# Side-chain swaps in a minibinder for Oligella isochorismatase

Our target is isochorismatase from Oligella.

Target sequence: MQEELINIVAKALEIAPEEIAVEDNLMVVGLHSLALMTITEQIAQRYNRPVSFAALMQNPTIQAWEQLLNS

Starting minibinder: DLKEFLEKAKELLEKVAKTNDIESAIPLIKFLEKLLKFEDAKEILYKILEWVEKYRKNSDIFNFVFAAAYYALYEKGEDKEEVRKEVKKFWKQ

Predicted structure:
């Protein structure tokens, strides 16, 4: 799951997956509103469930998003 | 009552405008996600657009608010093509 999330984020930000650590604050990495909208849509599609934009913004790390999706 | 919900959104928007941080935006976005899924949300979205235009140039936080509102409408499945047009128009500015 973490590797899949990293690839989704890296593609949306147009950076290499190696630039993202699972504990990184994605806002510091460069997450912007348009990218987050794309990321939210792709996560909802891939895991076939609705995803809250606010929930992703509240703790913007790969680790937190994995925990959200596993809960 | 829709009017009471819009007044609440206005209060939260004003708080975000004052503090300009993600922490103040989270309650607003959560409130909008609920409201936009409840009824025909286009009227609410246009009111948010008016406020976001005033602050957008000086605040990335309002861009996140805007994206959250459009995503809620898009996920709902209402008039997706119109929603996509509005998103593209907004981001070209």
């Amino acid at each position: 799951m973490q590797e899949e999330l990293i690839n989704i984020v890296a593609k949306a930000l147009e950076i290499a997956p190696e630039e993202i650590a699972v504990e990184d604050n994605l806002m510091v990495v460069g997450l912007h509103s348009l990218a987050l909208m794309t990321i939210t849509e792709q996560i909802a599609q891939r895991y076939n469930r609705p995803v809250s934009f606010a929930a992703l913004m509240q703790n913007p790390t790969i680790q937190a998003w994995e925990q959200l999706l596993n809960s | 009552d829709l009017k009471e919900f819009l007044e609440k959104a206005k209060e939260l928007l004003e708080k975000v405008a004052k503090t300009n941080d993600i922490e103040s935006a989270i309650p607003l976005i959560k409130f909008l996600e609920k409201l936009l899924k409840f009824e025909d949300a286009k009227e609410i979205l246009y009111k948010i657009l008016e406020w976001v235009e005033k602050y957008r140039k000086n605040s990335d936080i309002f861009n996140f608010v805007f994206a959250a509102a459009y995503y809620a409408l898009y996920e709902k499945g209402e008039d997706k093509e119109e929603v996509r047009k509005e998103v593209k128009k907004f981001w070209k500015q």

Every structure and binding outcome here comes from computation, and nothing has been measured.

## 1. K30Q and E33H

We begin with K30Q and E33H in the binder's second helix, and the mutant is predicted to bind worse than the starting design, which serves as our reference. In that design, K30 rests against the target's A54, while E33 hydrogen bonds to the target's S52 and to the backbone of F53 and A54. The mutant cannot be placed reliably on the target, so we have no new contacts to read, and we cannot tell which swap is responsible.

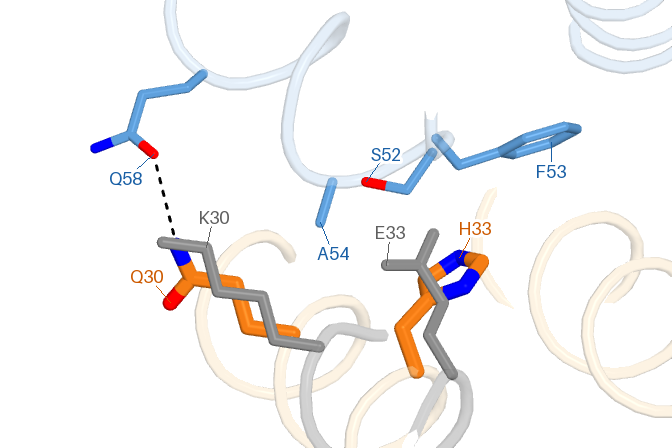
E33H and K30Q beside the target's S52, F53, A54 and Q58, with old side chains in gray, new ones in orange and target residues in blue. Dashes in these pictures mark polar contacts in a single prediction; the description keeps to bonds found in a majority of the models.

## 2. E33I

E33I, on its own, also underperforms in silico, again without a trustworthy bound structure. Look at what the glutamate is doing. The target's F53 and A54 begin a helix, where backbone NH groups typically lack partners, and a carboxylate is well suited to cap them. Isoleucine has no side-chain atoms that can accept those hydrogen bonds, which probably explains the loss.

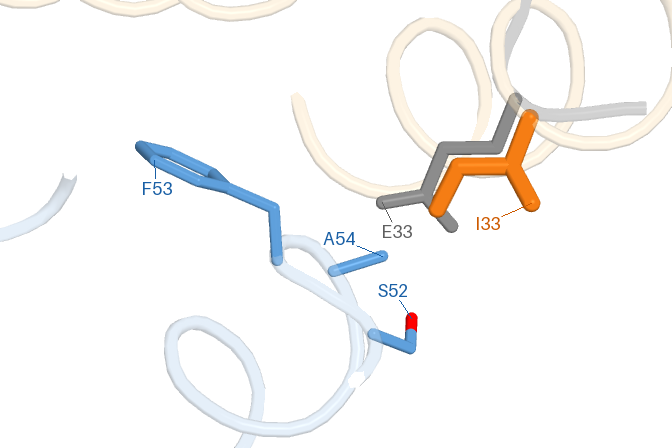
E33I near the target's S52, F53 and A54, with the mutant laid onto the reference's pose.

## 3. R84W

Now we move to the binder's fifth helix, where R84W is expected to make a much stronger binder. The arginine has no consistent partner on the target. Tryptophan lies against the target's M37 and E41 and hydrogen bonds to T38. The indole seems to suit this patch because it offers both a broad face for the methionine and an NH for the threonine.

Elsewhere, the binder's I29 reaches the target's F53, and the binder's K80 forms a salt bridge with the target's E41. This mutant becomes the reference.

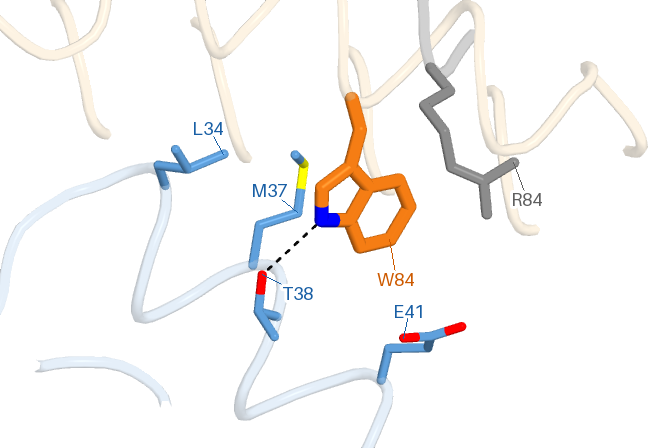
R84W with the target's L34, M37, T38 and E41, the old binder laid onto the new pose.

## 4. E33D and Y71F

Together, E33D and Y71F are predicted to be highly damaging. Aspartate keeps the charge and the hydrogen bond to the target's S52, but it is a carbon shorter and no longer bonds to the backbone of F53 and A54. In the binder's fourth helix, F71 still meets the target's M37, T40 and E41, but loses the tyrosine's contact with F53.

Both swaps look conservative, yet each gives something up, and we cannot divide the cost between them. We keep the R84W reference.

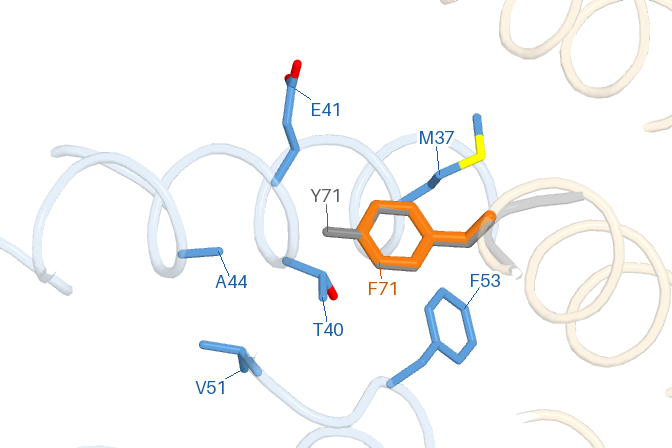
Y71F among the target's M37, T40, E41, A44, V51 and F53.

## 5. E33L and W91S

The mutant carrying E33L and W91S underperforms by a wide margin in silico. Leucine cannot make the glutamate's hydrogen bonds, and serine is far smaller than the tryptophan that covers the target's H32 and L34 in the reference. No dependable arrangement of the complex emerges. Either swap could contribute, so this does not establish the value of W91 by itself.

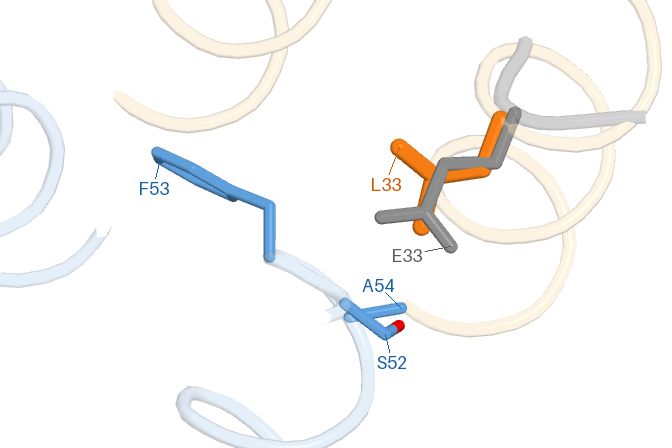
E33L near the target's S52, F53 and A54, with the mutant laid onto the reference's pose.

## 6. W84F

With W84F, we get a design that is predicted to bind far worse. Phenylalanine still touches the target's M37, T38 and E41, but it cannot hydrogen bond to T38. The binder's Y74 also loses its hydrogen bond to the target's E41, and the binder's I26 loses contact with the target's A54. An aromatic ring is evidently not enough here, and the indole's NH, its larger surface or both seem to matter.

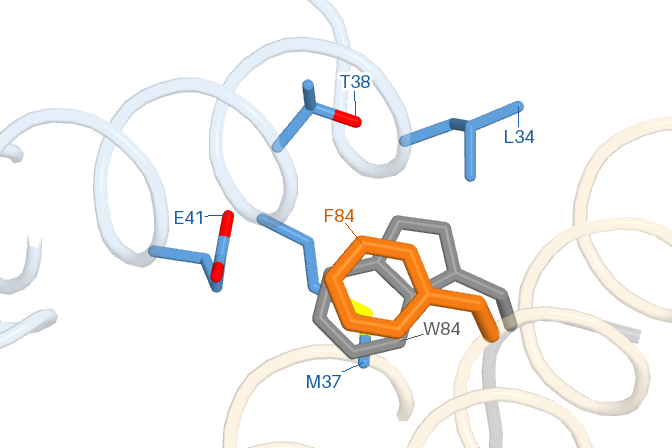
W84F beside the target's L34, M37, T38 and E41.

## 7. V83S

Next door, V83S is predicted to be very harmful. The valine only grazes the target's M37, and serine keeps no regular contact at all. That small direct change hardly accounts for the result, but notice the neighbors: the binder's Y74 loses its hydrogen bond to the target's E41, and the binder's K80 loses its salt bridge there. Perhaps the valine helps hold this part of the binder in position.

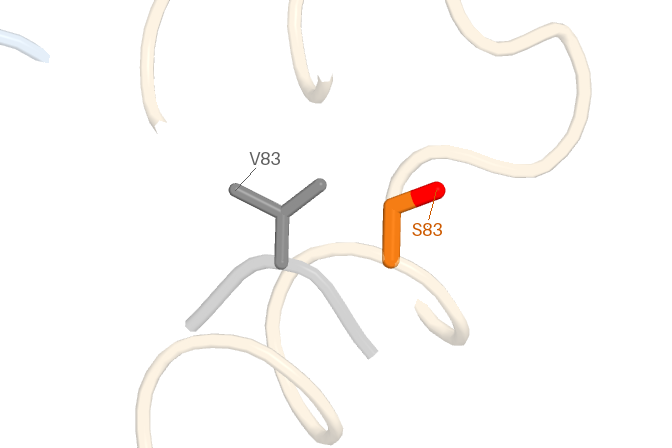
V83S, with the old binder laid onto the new pose and no target residue close enough to be drawn.

## 8. Y71H

Y71H is expected to give a far weaker binder. Tyrosine spans the target's M37, T40, E41 and F53, whereas histidine keeps only M37 and F53. The binder's Y74 also stops lying against the target's E41. A smaller, more polar ring probably cannot cover this stretch of surface, and Y71 stays.

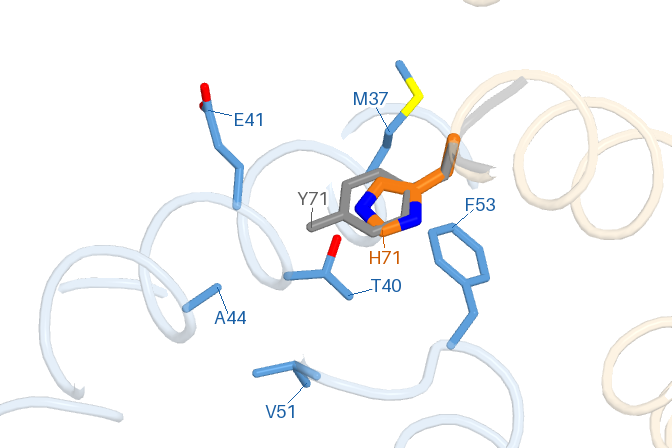
Y71H among the target's M37, T40, E41, A44, V51 and F53.

## 9. K88E

Back in the fifth helix, K88E is predicted to be advantageous. Lysine and glutamate both lean on the target's L34, presumably through the nonpolar part of the side chain, and no new interaction appears. The contacts therefore do not explain the gain. We carry K88E forward with R84W as our new reference.

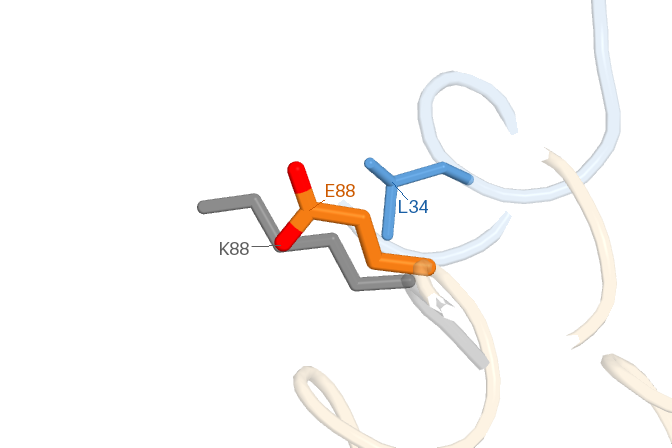
K88E next to the target's L34.

## 10. N63D

N63D is predicted to be tolerated, leaving us about level with the reference. Asparagine and aspartate are similar in shape, and each just brushes the target's S33. The binder's F64 picks up a contact with the target's F53, with no evident benefit. This edge of the fourth helix appears to accept the added charge, but the reference keeps its asparagine.

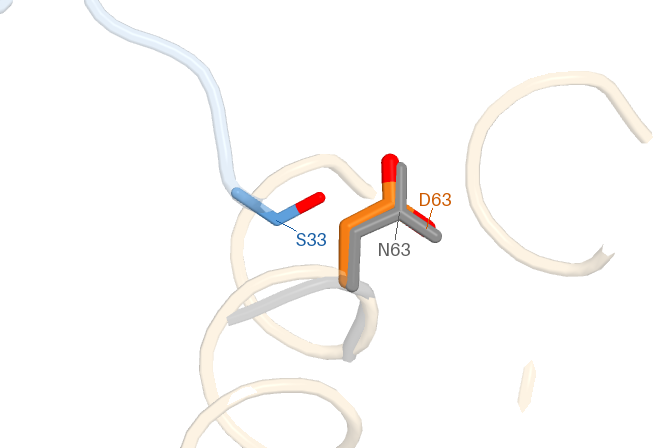
N63D next to the target's S33.

## 11. A68G and E75K

Here we combine A68G and E75K, both in the fourth helix, and the mutant outperforms the reference in silico. A68 sits against the target's F53, which glycine only skims. E75 has no stable target contact, while K75 comes just within reach of the target's E41.

Around them, the binder's F64 meets the target's F53, its I22 meets M57, and its K30 hydrogen bonds to Q58, although the salt bridge from K80 to the target's E41 disappears. Removing a methyl group may let the surfaces settle differently, and a positive charge may suit the neighborhood of E41. Neither swap is tried alone, so the credit belongs to the pair, and both join the reference.

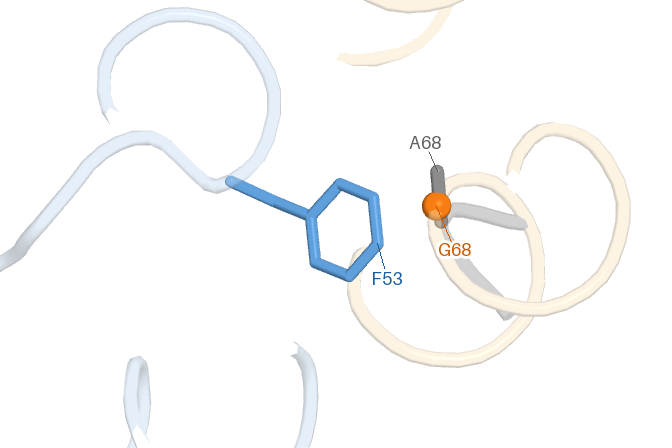
A68G beside the target's F53.

## 12. V83S

We try V83S on this updated reference, and once more it is predicted to bind much worse. Valine now sits properly against the target's M37, while serine makes only glancing contact. The binder's W84 loses both its hydrogen bond to the target's T38 and its contact with E41. In both backgrounds, then, serine disturbs nearby interactions, which suggests that the valine supports its neighbors.

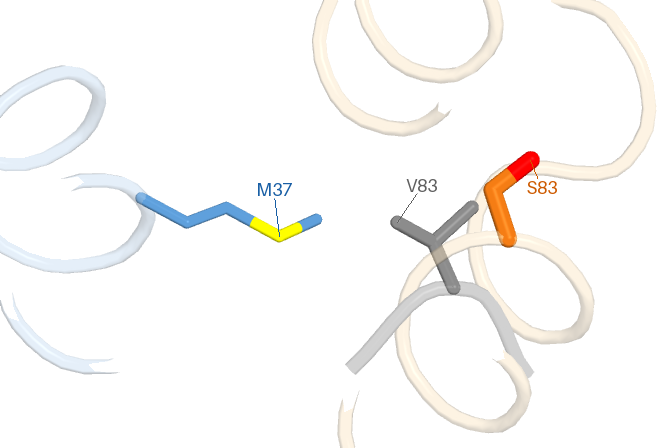
V83S beside the target's M37.

## 13. I26A

Returning to the second helix, we find that I26A is predicted to be strongly damaging. Isoleucine reaches the target's A54, M57 and Q58, and alanine retains only Q58. Losing hydrophobic contact is a plausible cost, though one mutant cannot tell us whether it always carries this penalty.

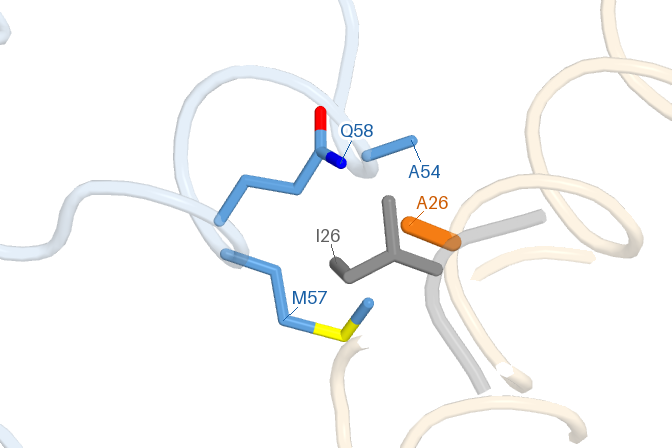
I26A facing the target's A54, M57 and Q58.

## 14. I26A and K89D

Pair I26A with K89D, and we again expect a much weaker binder. Alanine gives up the target's A54 and M57 as before, while position 89, in the fifth helix, has no lasting target contact with either side chain.

The binder's K80 regains its salt bridge to the target's E41, but its Y71 loses a hydrogen bond to that residue, and its F64 and V83 pull away from the target's F53 and M37, respectively. K89D offers no apparent rescue, and we keep neither swap.

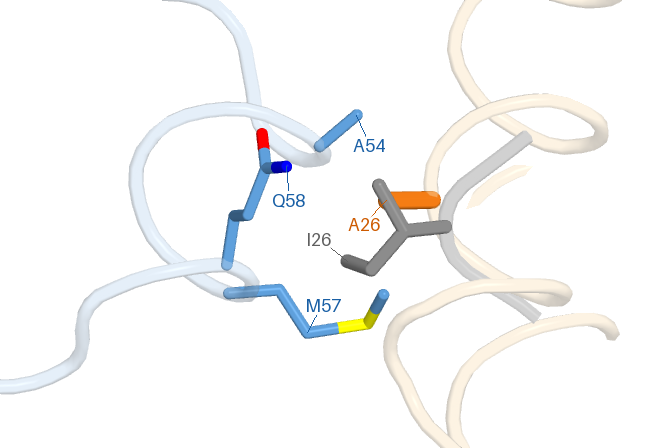
I26A, from the mutant that also carries K89D, facing the target's A54, M57 and Q58.

## 15. E33T

E33T underperforms badly in silico, and its position on the target is too uncertain to interpret. Threonine can hydrogen bond, but it is short and uncharged, so it probably cannot replace the glutamate's grip on the target's S52 and the backbone of F53 and A54. Every mutant so far that replaces E33 is predicted to bind worse, although only isoleucine and threonine test the position alone.

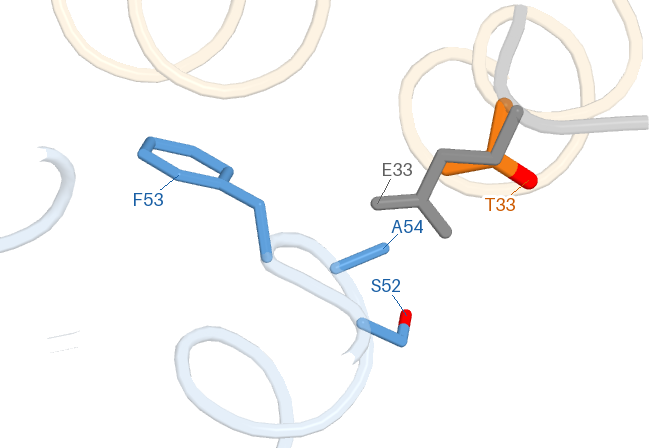
E33T near the target's S52, F53 and A54, with the mutant laid onto the reference's pose.

## 16. I26A and Y46K

I26A combined with Y46K is predicted to be harmless, coming out about even with the reference. Alanine still loses the target's A54 and M57 and keeps Q58. Position 46, in the binder's third helix, makes no regular contact with the target as either tyrosine or lysine.

Why the earlier penalty vanishes is not apparent from the contacts. Y46K might compensate through the binder's own fold, or the predictions may simply vary. Either way, we should not call I26 indispensable. The reference is unchanged.

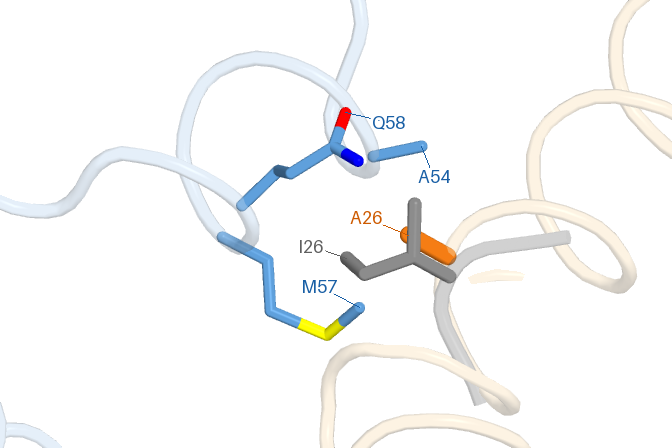
I26A, from the mutant that also carries Y46K, facing the target's A54, M57 and Q58.

## 17. D60S

D60S is predicted to be neutral. Neither aspartate nor serine at this position in the fourth helix engages the target consistently, which is probably why removing the charge makes little difference. We stay with the reference.

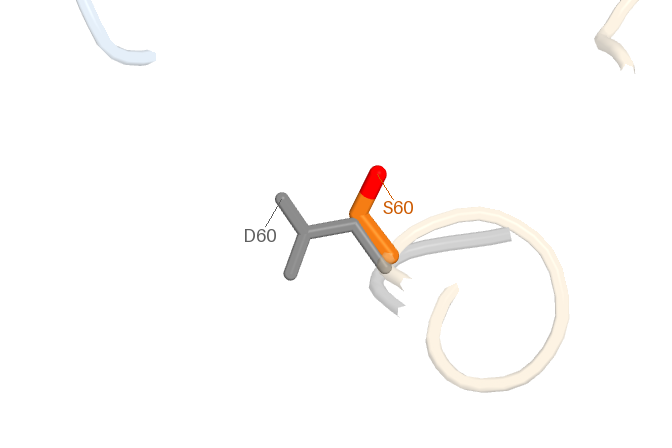
D60S, with no target residue close enough to be drawn.

## What this target wants

Our best design carries A68G, E75K, R84W and K88E, and it is predicted to bind far better than the starting design, with a confidently modelled interface.

Final minibinder: DLKEFLEKAKELLEKVAKTNDIESAIPLIKFLEKLLKFEDAKEILYKILEWVEKYRKNSDIFNFVFAGAYYALYKKGEDKEEVWKEVEKFWKQ

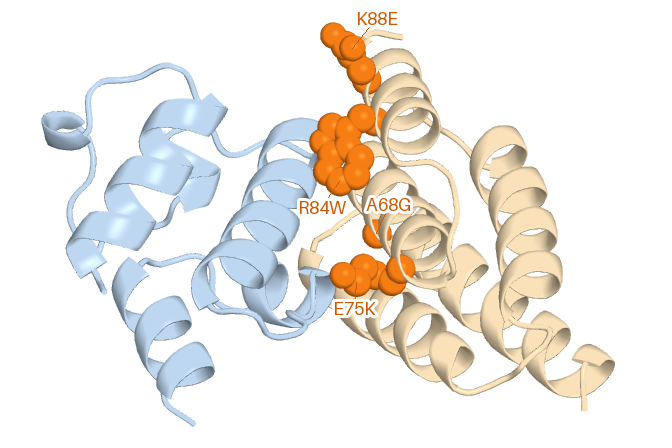
The whole final complex, with the target in pale blue, the binder in pale orange and the side chains that differ from the start as orange spheres.

The predictions favor a largely hydrophobic interface held by well-placed hydrogen bonds. At binder position 33, they favor glutamate, which reaches the target's S52 and the backbone of F53 and A54. At position 84, they favor tryptophan, which covers the target's M37 and bonds to T38. Position 71 does best with tyrosine, spanning the target's M37, T40 and E41, and position 83 prefers nonpolar valine to serine.

The binder's I22, I26, I29 and F64 gather around the target's M57, its V87 and W91 cover L34, and its Y74 hydrogen bonds to E41. Of these, only I26 is swapped alone, and isoleucine remains the safer choice despite one tolerated combination. The predictions also favor glutamate at 88, for unclear reasons, and G68 with K75 as a pair. Positions 60 and 63 accept the modest changes tried.

What the predictions warn against is a shorter or nonpolar side chain at 33, a smaller ring at 71 or 84, and serine at 83, where even a slight contact with the target can belong to a residue worth keeping.